# Substitutions in a nanobody against a conjugal transfer protein

The target was a conjugal transfer protein, or possibly one domain of it, and the binder was a 125-residue nanobody.

Target sequence: MATTQLIQRDMGRTMLIVKANGGTVTVEKKAGDSWVVTDTLAKDGGYLLELGSSYTRITPTAGAYFEVTR

Starting nanobody: QVQLVESGGGVVQTGDSLMLSCTVSGHISSRYILGWFRQTPRKQREFVAAITGNGELTIYGNSVKGRFTVSRDNAKNMVYLRMNSLKPEDTAVYFCAVSTLKTVLLEDPGDWDYWGQGTQVTVSS

Backbone model:
Amino acid sequence: MATTQLIQRDMGRTMLIVKANGGTVTVEKKAGDSWVVTDTLAKDGGYLLELGSSYTRITPTAGAYFEVTR
Amino acid sequence: QVQLVESGGGVVQTGDSLMLSCTVSGHISSRYILGWFRQTPRKQREFVAAITGNGELTIYGNSVKGRFTVSRDNAKNMVYLRMNSLKPEDTAVYFCAVSTLKTVLLEDPGDWDYWGQGTQVTVSS
Repeated sequence: MATTQLIQRDMGRTMLIVKANGGTVTVEKKAGDSWVVTDTLAKDGGYLLELGSSYTRITPTAGAYFEVTR
Repeated sequence: QVQLVESGGGVVQTGDSLMLSCTVSGHISSRYILGWFRQTPRKQREFVAAITGNGELTIYGNSVKGRFTVSRDNAKNMVYLRMNSLKPEDTAVYFCAVSTLKTVLLEDPGDWDYWGQGTQVTVSS
């Protein structure tokens, strides 16, 4: 994924694979009508994220790439 | 807090199987991640496997995928690592670990909060 993805989980963890390519992958949680940055991922690798029930927005910047897996 | 004690290490032959156990004491949230790392002399700790506290996900390092299985026994607060088709390259000290973070870079030992003391596994050729 090279573009913003919107995901939602009730509980549990989600696997996110990041290739930063000199950029970052930003993780945001929906809080009311706003989005709050919870993580800025700049290292390559597999991240195991606890997402909760609110919407999560994942945005790559500056040529970064990510995949969501399970 | 959380305390971890590994057991089950030993000396085995190439091709053998071995099961490591990790006794986890203290409060364990279903949201924690439990896992295994290994380390050889002169190398950084290498991620081996992880399992979520609720048991829903298991993740493996590329070098062990298909040979190793991580599992839990919720009733006994135990984490296991079954190692099949062992190779001399699997020789290492194996550590049990726990992460309490909401976002964990699995391969980064710095993202893991609690560690056991390790158990030696030696695979003879």

The site comprised the target's strand residues Arg13–Met15, Thr38, Asp39, Leu41 and Gly45–Glu50, with loop residues Met11, Gly12, Lys43 and Asp44. The nanobody's CDR3 loop paired backbone to backbone with target Gly46, Leu48 and Glu50, while CDR1 and CDR2 gathered around Arg13 and Leu48. Nanobody numbering is sequential rather than by an antibody scheme.

Every structure and binding label here came from prediction, not measurement. Each variant was built on and compared with the baseline, the best design up to that point.

## Variant 1

Together, p.Ile33Leu, p.Leu57Trp, p.Lys102Tyr and p.Leu105Ile were predicted to diminish binding sharply. The original side chains had rested on target Arg13, Leu48, Arg70, Glu50 and Tyr47, across all three CDRs. The variant could not be placed reliably, and no single substitution could be blamed. The starting design remained the baseline.

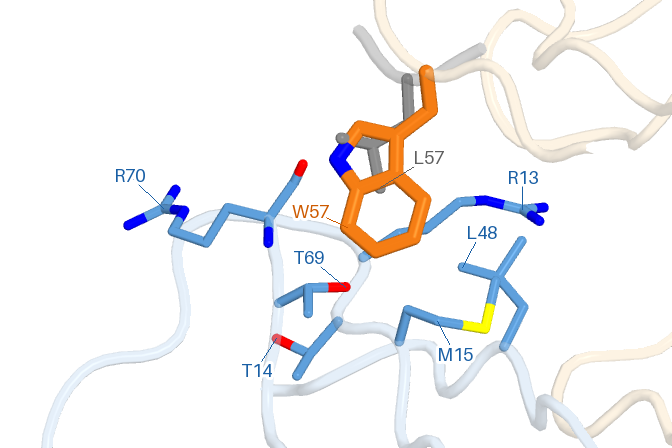
Binder p.Leu57Trp near target Arg13, Leu48 and Arg70, with the old side chain gray, the new one orange and target residues blue. In every panel, a dashed line is a polar contact in that particular model; the text counts only contacts that most of the models share.

## Variant 2

With p.Leu57Phe, p.Val104Ile, p.Leu105Met and p.Asp108Arg, predicted affinity was far lower, and the variant was dropped. Its binding geometry was unresolved. Binder Asp108 had formed a salt bridge with target Lys43, so arginine may have replaced attraction with repulsion, although the three hydrophobic swaps could also have contributed.

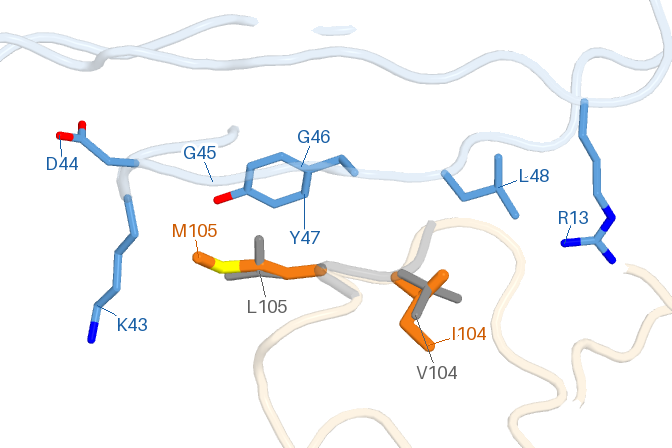
Binder p.Leu105Met and p.Val104Ile beside target Lys43, Tyr47 and Leu48.

## Variant 3

Alone, p.Leu57Glu was expected to give a much weaker binder and was not kept. In CDR2, Leu57 had packed against target Arg13 and Arg70. Glutamate might seem a natural partner for arginines, yet no dependable complex emerged. The position probably benefited more from nonpolar packing than from an opposite charge.

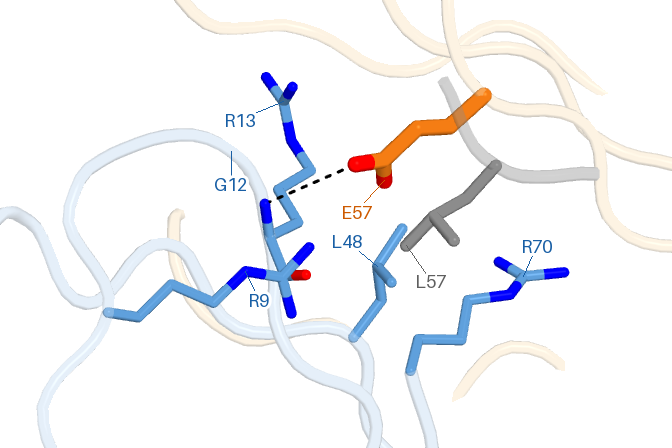
Binder p.Leu57Glu near target Arg13 and Arg70.

## Variant 4

The CDR3 substitution p.Thr103Asn was predicted to weaken binding greatly, so the baseline stood. Binder Thr103 had hydrogen-bonded to target Asp39 while packing against it and Leu49. Asparagine can also donate hydrogen bonds, but the variant had no trustworthy placement, suggesting that threonine's compact, branched shape mattered.

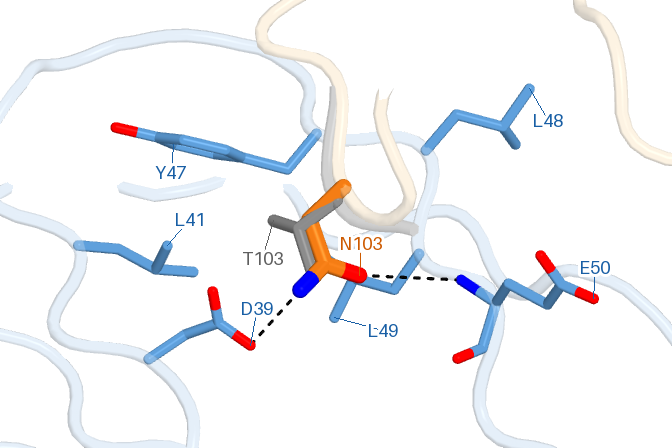
Binder p.Thr103Asn beside target Asp39 and Leu49.

## Variant 5

Combining p.Arg31Ser, p.Ile33Leu, p.Asn54Pro and p.Leu105Phe lowered predicted affinity steeply. Serine could not reproduce binder Arg31's salt bridge to target Glu50, proline constrained CDR2 where it had grazed Gly12, and phenylalanine added bulk beside Tyr47. Without a credible complex, these possible causes could not be separated. None of the four was retained.

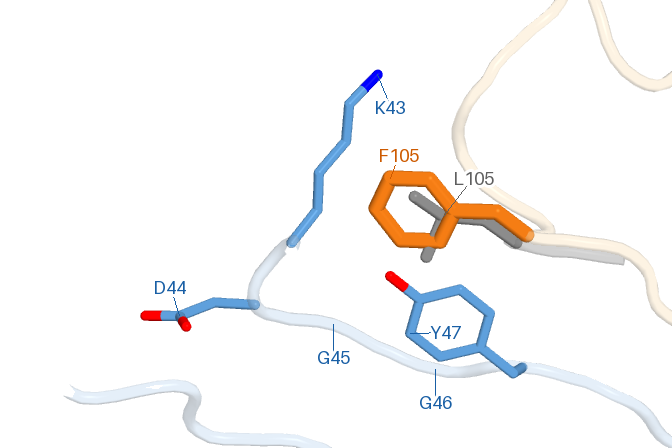
Binder p.Leu105Phe near target Lys43, Gly45 and Tyr47.

## Variant 6

The variant carrying p.Leu57Asp, p.Lys102Thr, p.Thr103Ser and p.Val104Tyr was expected to be a far weaker binder and was discarded. Its orientation on the target was uncertain. It altered three consecutive CDR3 residues that had held target Glu50, Asp39 and Leu48, and again put an acid at binder position 57; either could have been costly.

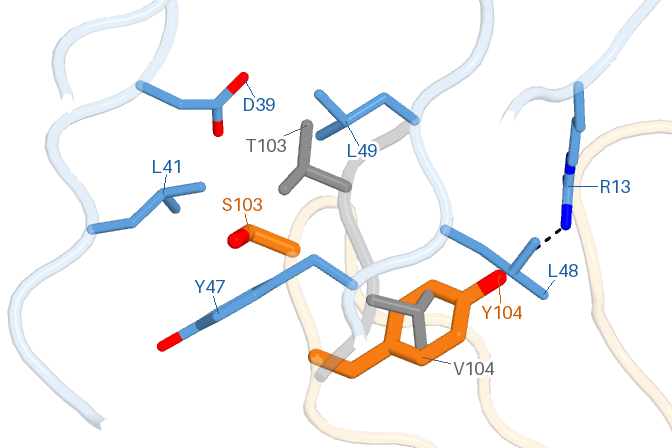
Binder p.Thr103Ser and p.Val104Tyr beside target Asp39, Leu48 and Leu49.

## Variant 7

In CDR1, p.Tyr32Asp was predicted to boost binding, and this variant became the baseline. Neither tyrosine nor aspartate touched the target consistently, although binder Ile59 gained packing against target Met15. An indirect adjustment of the loops was possible, but the contacts did not establish a cause.

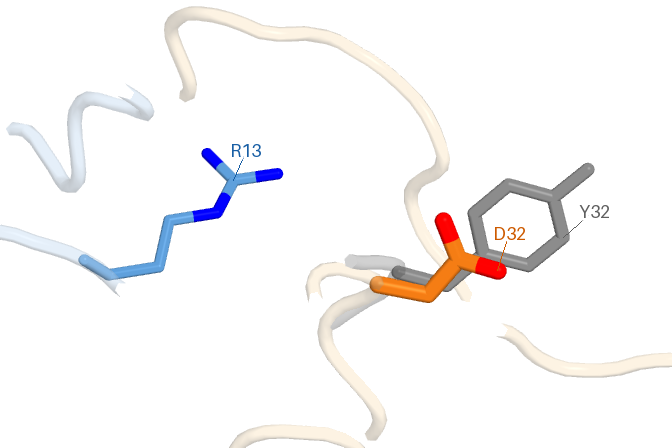
Binder p.Tyr32Asp with target Arg13.

## Variant 8

Predicted affinity was much lower with p.Arg31Asn and p.Thr103Trp, and both were set aside. No convincing complex was obtained. Asparagine lacked the charge for the salt bridge to target Glu50, and tryptophan was plausibly too large for threonine's place against Asp39 and Leu49.

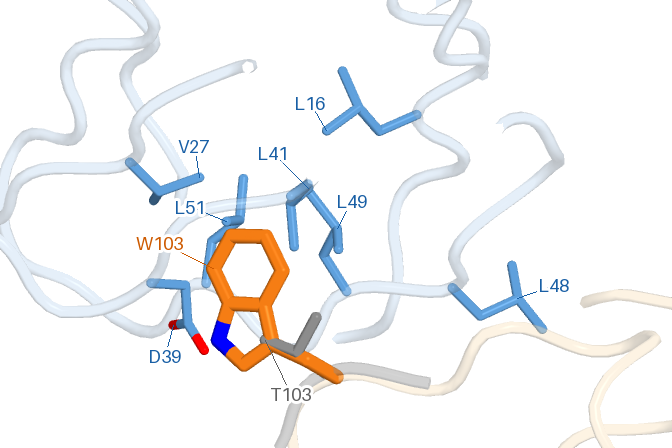
Binder p.Thr103Trp among target Asp39, Leu41 and Leu49.

## Variant 9

The set p.Arg31Ser, p.Ile59Asn, p.Leu101Val and p.Lys102His was predicted to weaken binding and was not adopted. Binder Ser31 replaced the salt bridge to target Glu50 with a hydrogen bond, His102 added one to that residue's backbone, and Val101 kept its backbone bond to Arg13. However, binder Asn59 lost target Leu48 while retaining Met15, and binder Thr52 lost Arg13. Reduced packing may have outweighed the new polar contacts.

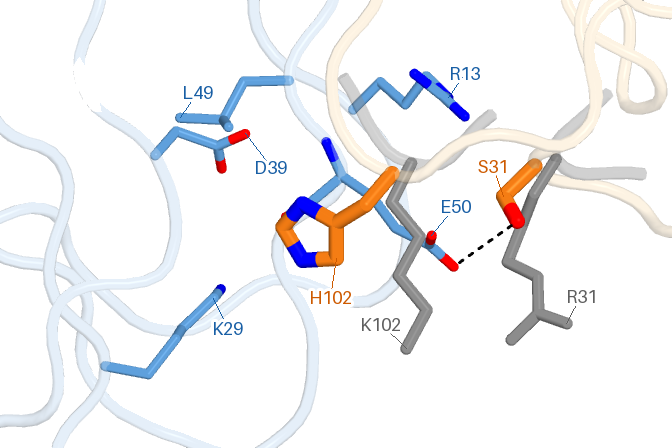
Binder p.Lys102His and p.Arg31Ser near target Arg13 and Glu50.

## Variant 10

Introducing p.Asp32Glu, p.Leu101Ile, p.Lys102Ile and p.Thr103Arg was predicted to diminish binding severely, leaving the baseline unchanged. The complex could not be modelled with confidence. Arginine offered a charge complementary to target Asp39 but may have been too long for position 103, a possibility the other substitutions left unconfirmed.

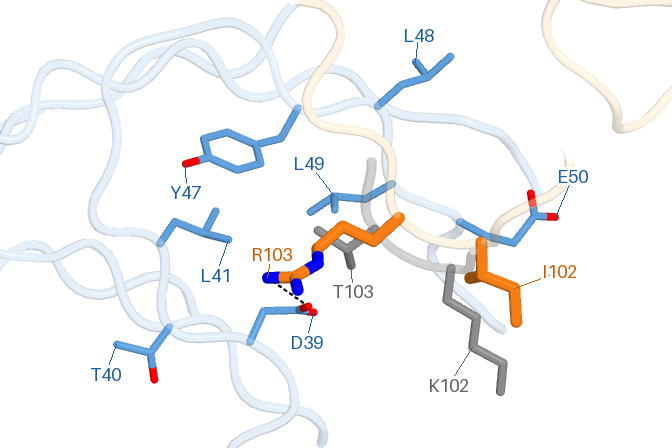
Binder p.Thr103Arg and p.Lys102Ile near target Asp39, Leu49 and Glu50.

## Variant 11

On its own, p.Asp108Thr was expected to yield a weaker binder. The salt bridge to target Lys43 disappeared, and the neutral threonine found no lasting contact in its place. This suggested that the charge pair contributed to the interface, and binder Asp108 was kept.

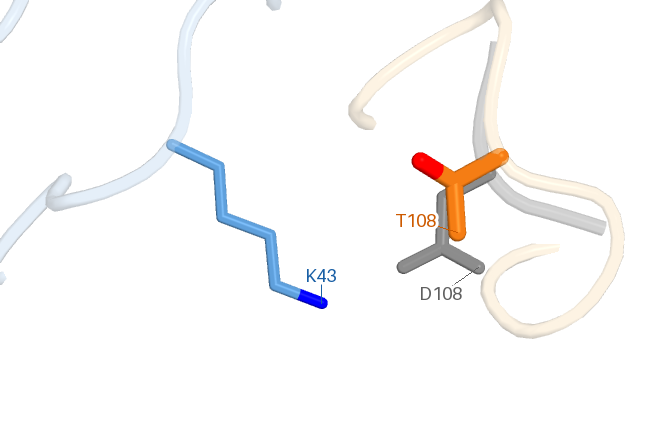
Binder p.Asp108Thr with target Lys43.

## Variant 12

For p.Leu57Asn with p.Thr103Val, predicted affinity was lower, and neither went forward. Binder Asn57 only brushed target Arg13 and Arg70, whereas leucine had packed against Arg13. Valine, similar in shape to threonine, preserved packing against target Asp39 and Leu49 but had no hydroxyl to hydrogen-bond with Asp39. Either loss could have explained the decline.

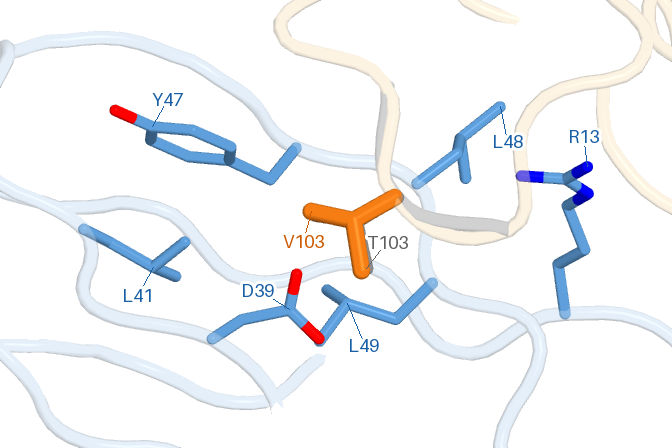
Binder p.Thr103Val beside target Asp39 and Leu49.

## Variant 13

The pair p.Leu101Tyr and p.Val104Arg was predicted to weaken binding drastically and was rejected. Both original residues had bonded through their backbones, to target Arg13 and Leu48 respectively. Larger side chains may have disturbed that alignment, but the predicted arrangement was too uncertain to show it.

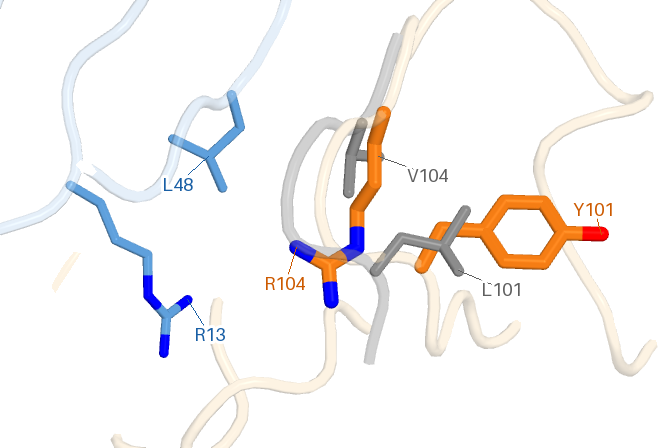
Binder p.Val104Arg and p.Leu101Tyr near target Arg13 and Leu48.

## Variant 14

A much weaker binder was expected from p.Arg31Tyr, p.Leu57Glu, p.Lys102Gln and p.Leu105Gln, so the baseline held. No reliable placement was found. The variant removed two positive charges near target Glu50, put a polar group against Tyr47, and repeated the glutamate that had been disfavored alone in variant 3.

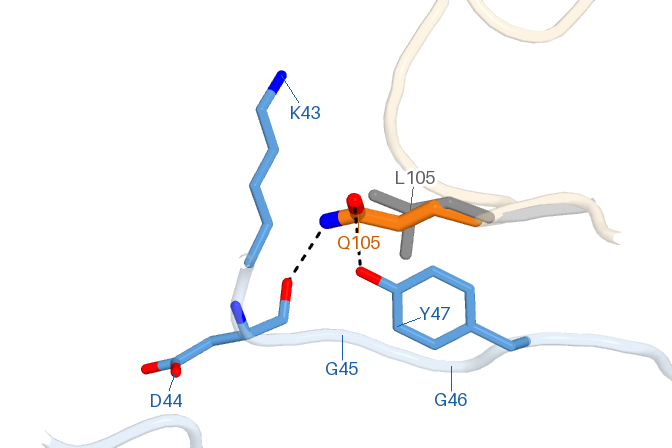
Binder p.Leu105Gln near target Lys43, Gly45 and Tyr47.

## Variant 15

Together, p.Ile33Val and p.Leu57Met were predicted to strengthen binding, and both entered the baseline. The smaller Val33 kept target Leu48 but lost Arg13, while Met57 reached both. Binder Glu107 also gained a hydrogen bond to the backbone of target Gly46. Flexible, nonpolar methionine may have fitted well beside the shortened valine, though neither was tested alone.

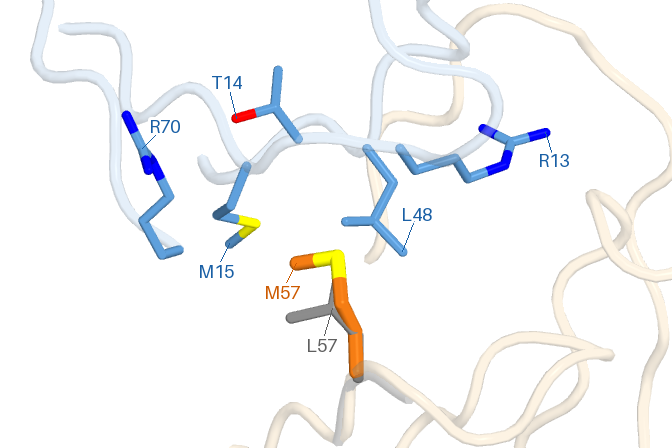
Binder p.Leu57Met near target Arg13 and Leu48.

## Variant 16

With p.Arg31Thr, p.Glu56Arg, p.Leu101Arg and p.Lys102Arg, predicted affinity was higher, and all four were carried forward. Binder Thr31 exchanged the salt bridge to target Glu50 for a hydrogen bond and added packing against Gly12. Binder Arg101 and Arg102 preserved the backbone bonds, although Arg102 no longer packed against Glu50. Position 56 had no persistent contact before or after. The contacts did not clearly explain the gain, but indicated that the salt bridge was dispensable in this combination.

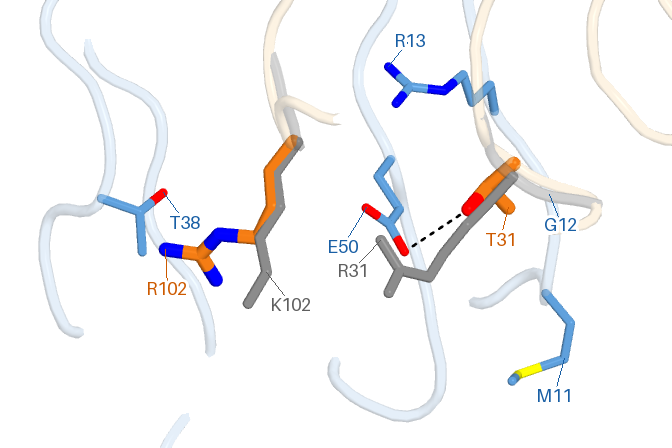
Binder p.Lys102Arg and p.Arg31Thr near target Gly12, Arg13 and Glu50.

## The final design

Variant 16 was the best overall, with a confidently modelled interface and far higher predicted affinity than the start. It carried p.Arg31Thr, p.Tyr32Asp, p.Ile33Val, p.Glu56Arg, p.Leu57Met, p.Leu101Arg and p.Lys102Arg.

Final nanobody: QVQLVESGGGVVQTGDSLMLSCTVSGHISSTDVLGWFRQTPRKQREFVAAITGNGRMTIYGNSVKGRFTVSRDNAKNMVYLRMNSLKPEDTAVYFCAVSTRRTVLLEDPGDWDYWGQGTQVTVSS

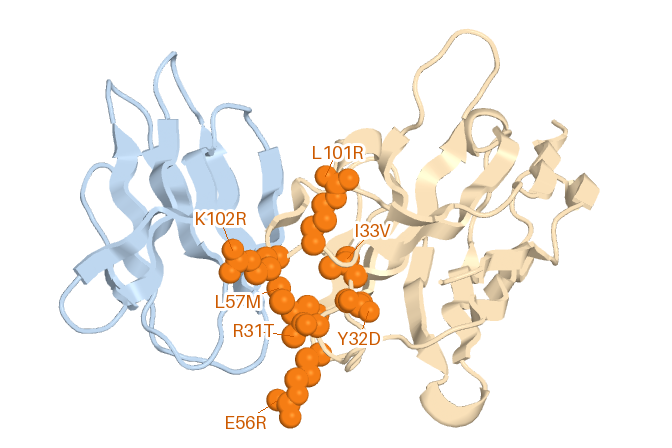
The final complex, with the target pale blue, the binder pale orange and side chains that differ from the start as orange spheres.

## What the target wants from a binder

The predictions favored preserving the CDR3 backbone bonds, from binder positions 101 and 102 to target Arg13, and from 102, 104 and 106 to Glu50, Leu48 and Gly46. Arginine was accommodated at 101 and 102. Position 103 appeared to need threonine's small, branched shape and hydroxyl against target Asp39 and Leu49, and position 108 an acid facing Lys43. Binder Val104 and Leu105, the latter against target Tyr47, were retained, although their replacements were only tested in combinations.

Elsewhere, the predictions favored non-aromatic, hydrophobic side chains around target Arg13, Met15 and Leu48, supplied by binder Val33, Met57 and Ile59. A small hydrogen-bond donor at 31 sufficed for target Glu50, and aspartate was preferred to tyrosine at 32 despite making no steady contact.

The clearest changes to avoid were glutamate at 57, asparagine at 103 and loss of the acid at 108, each predicted to diminish binding on its own. Bulky residues at 103 and 104 were also suspect, though never isolated.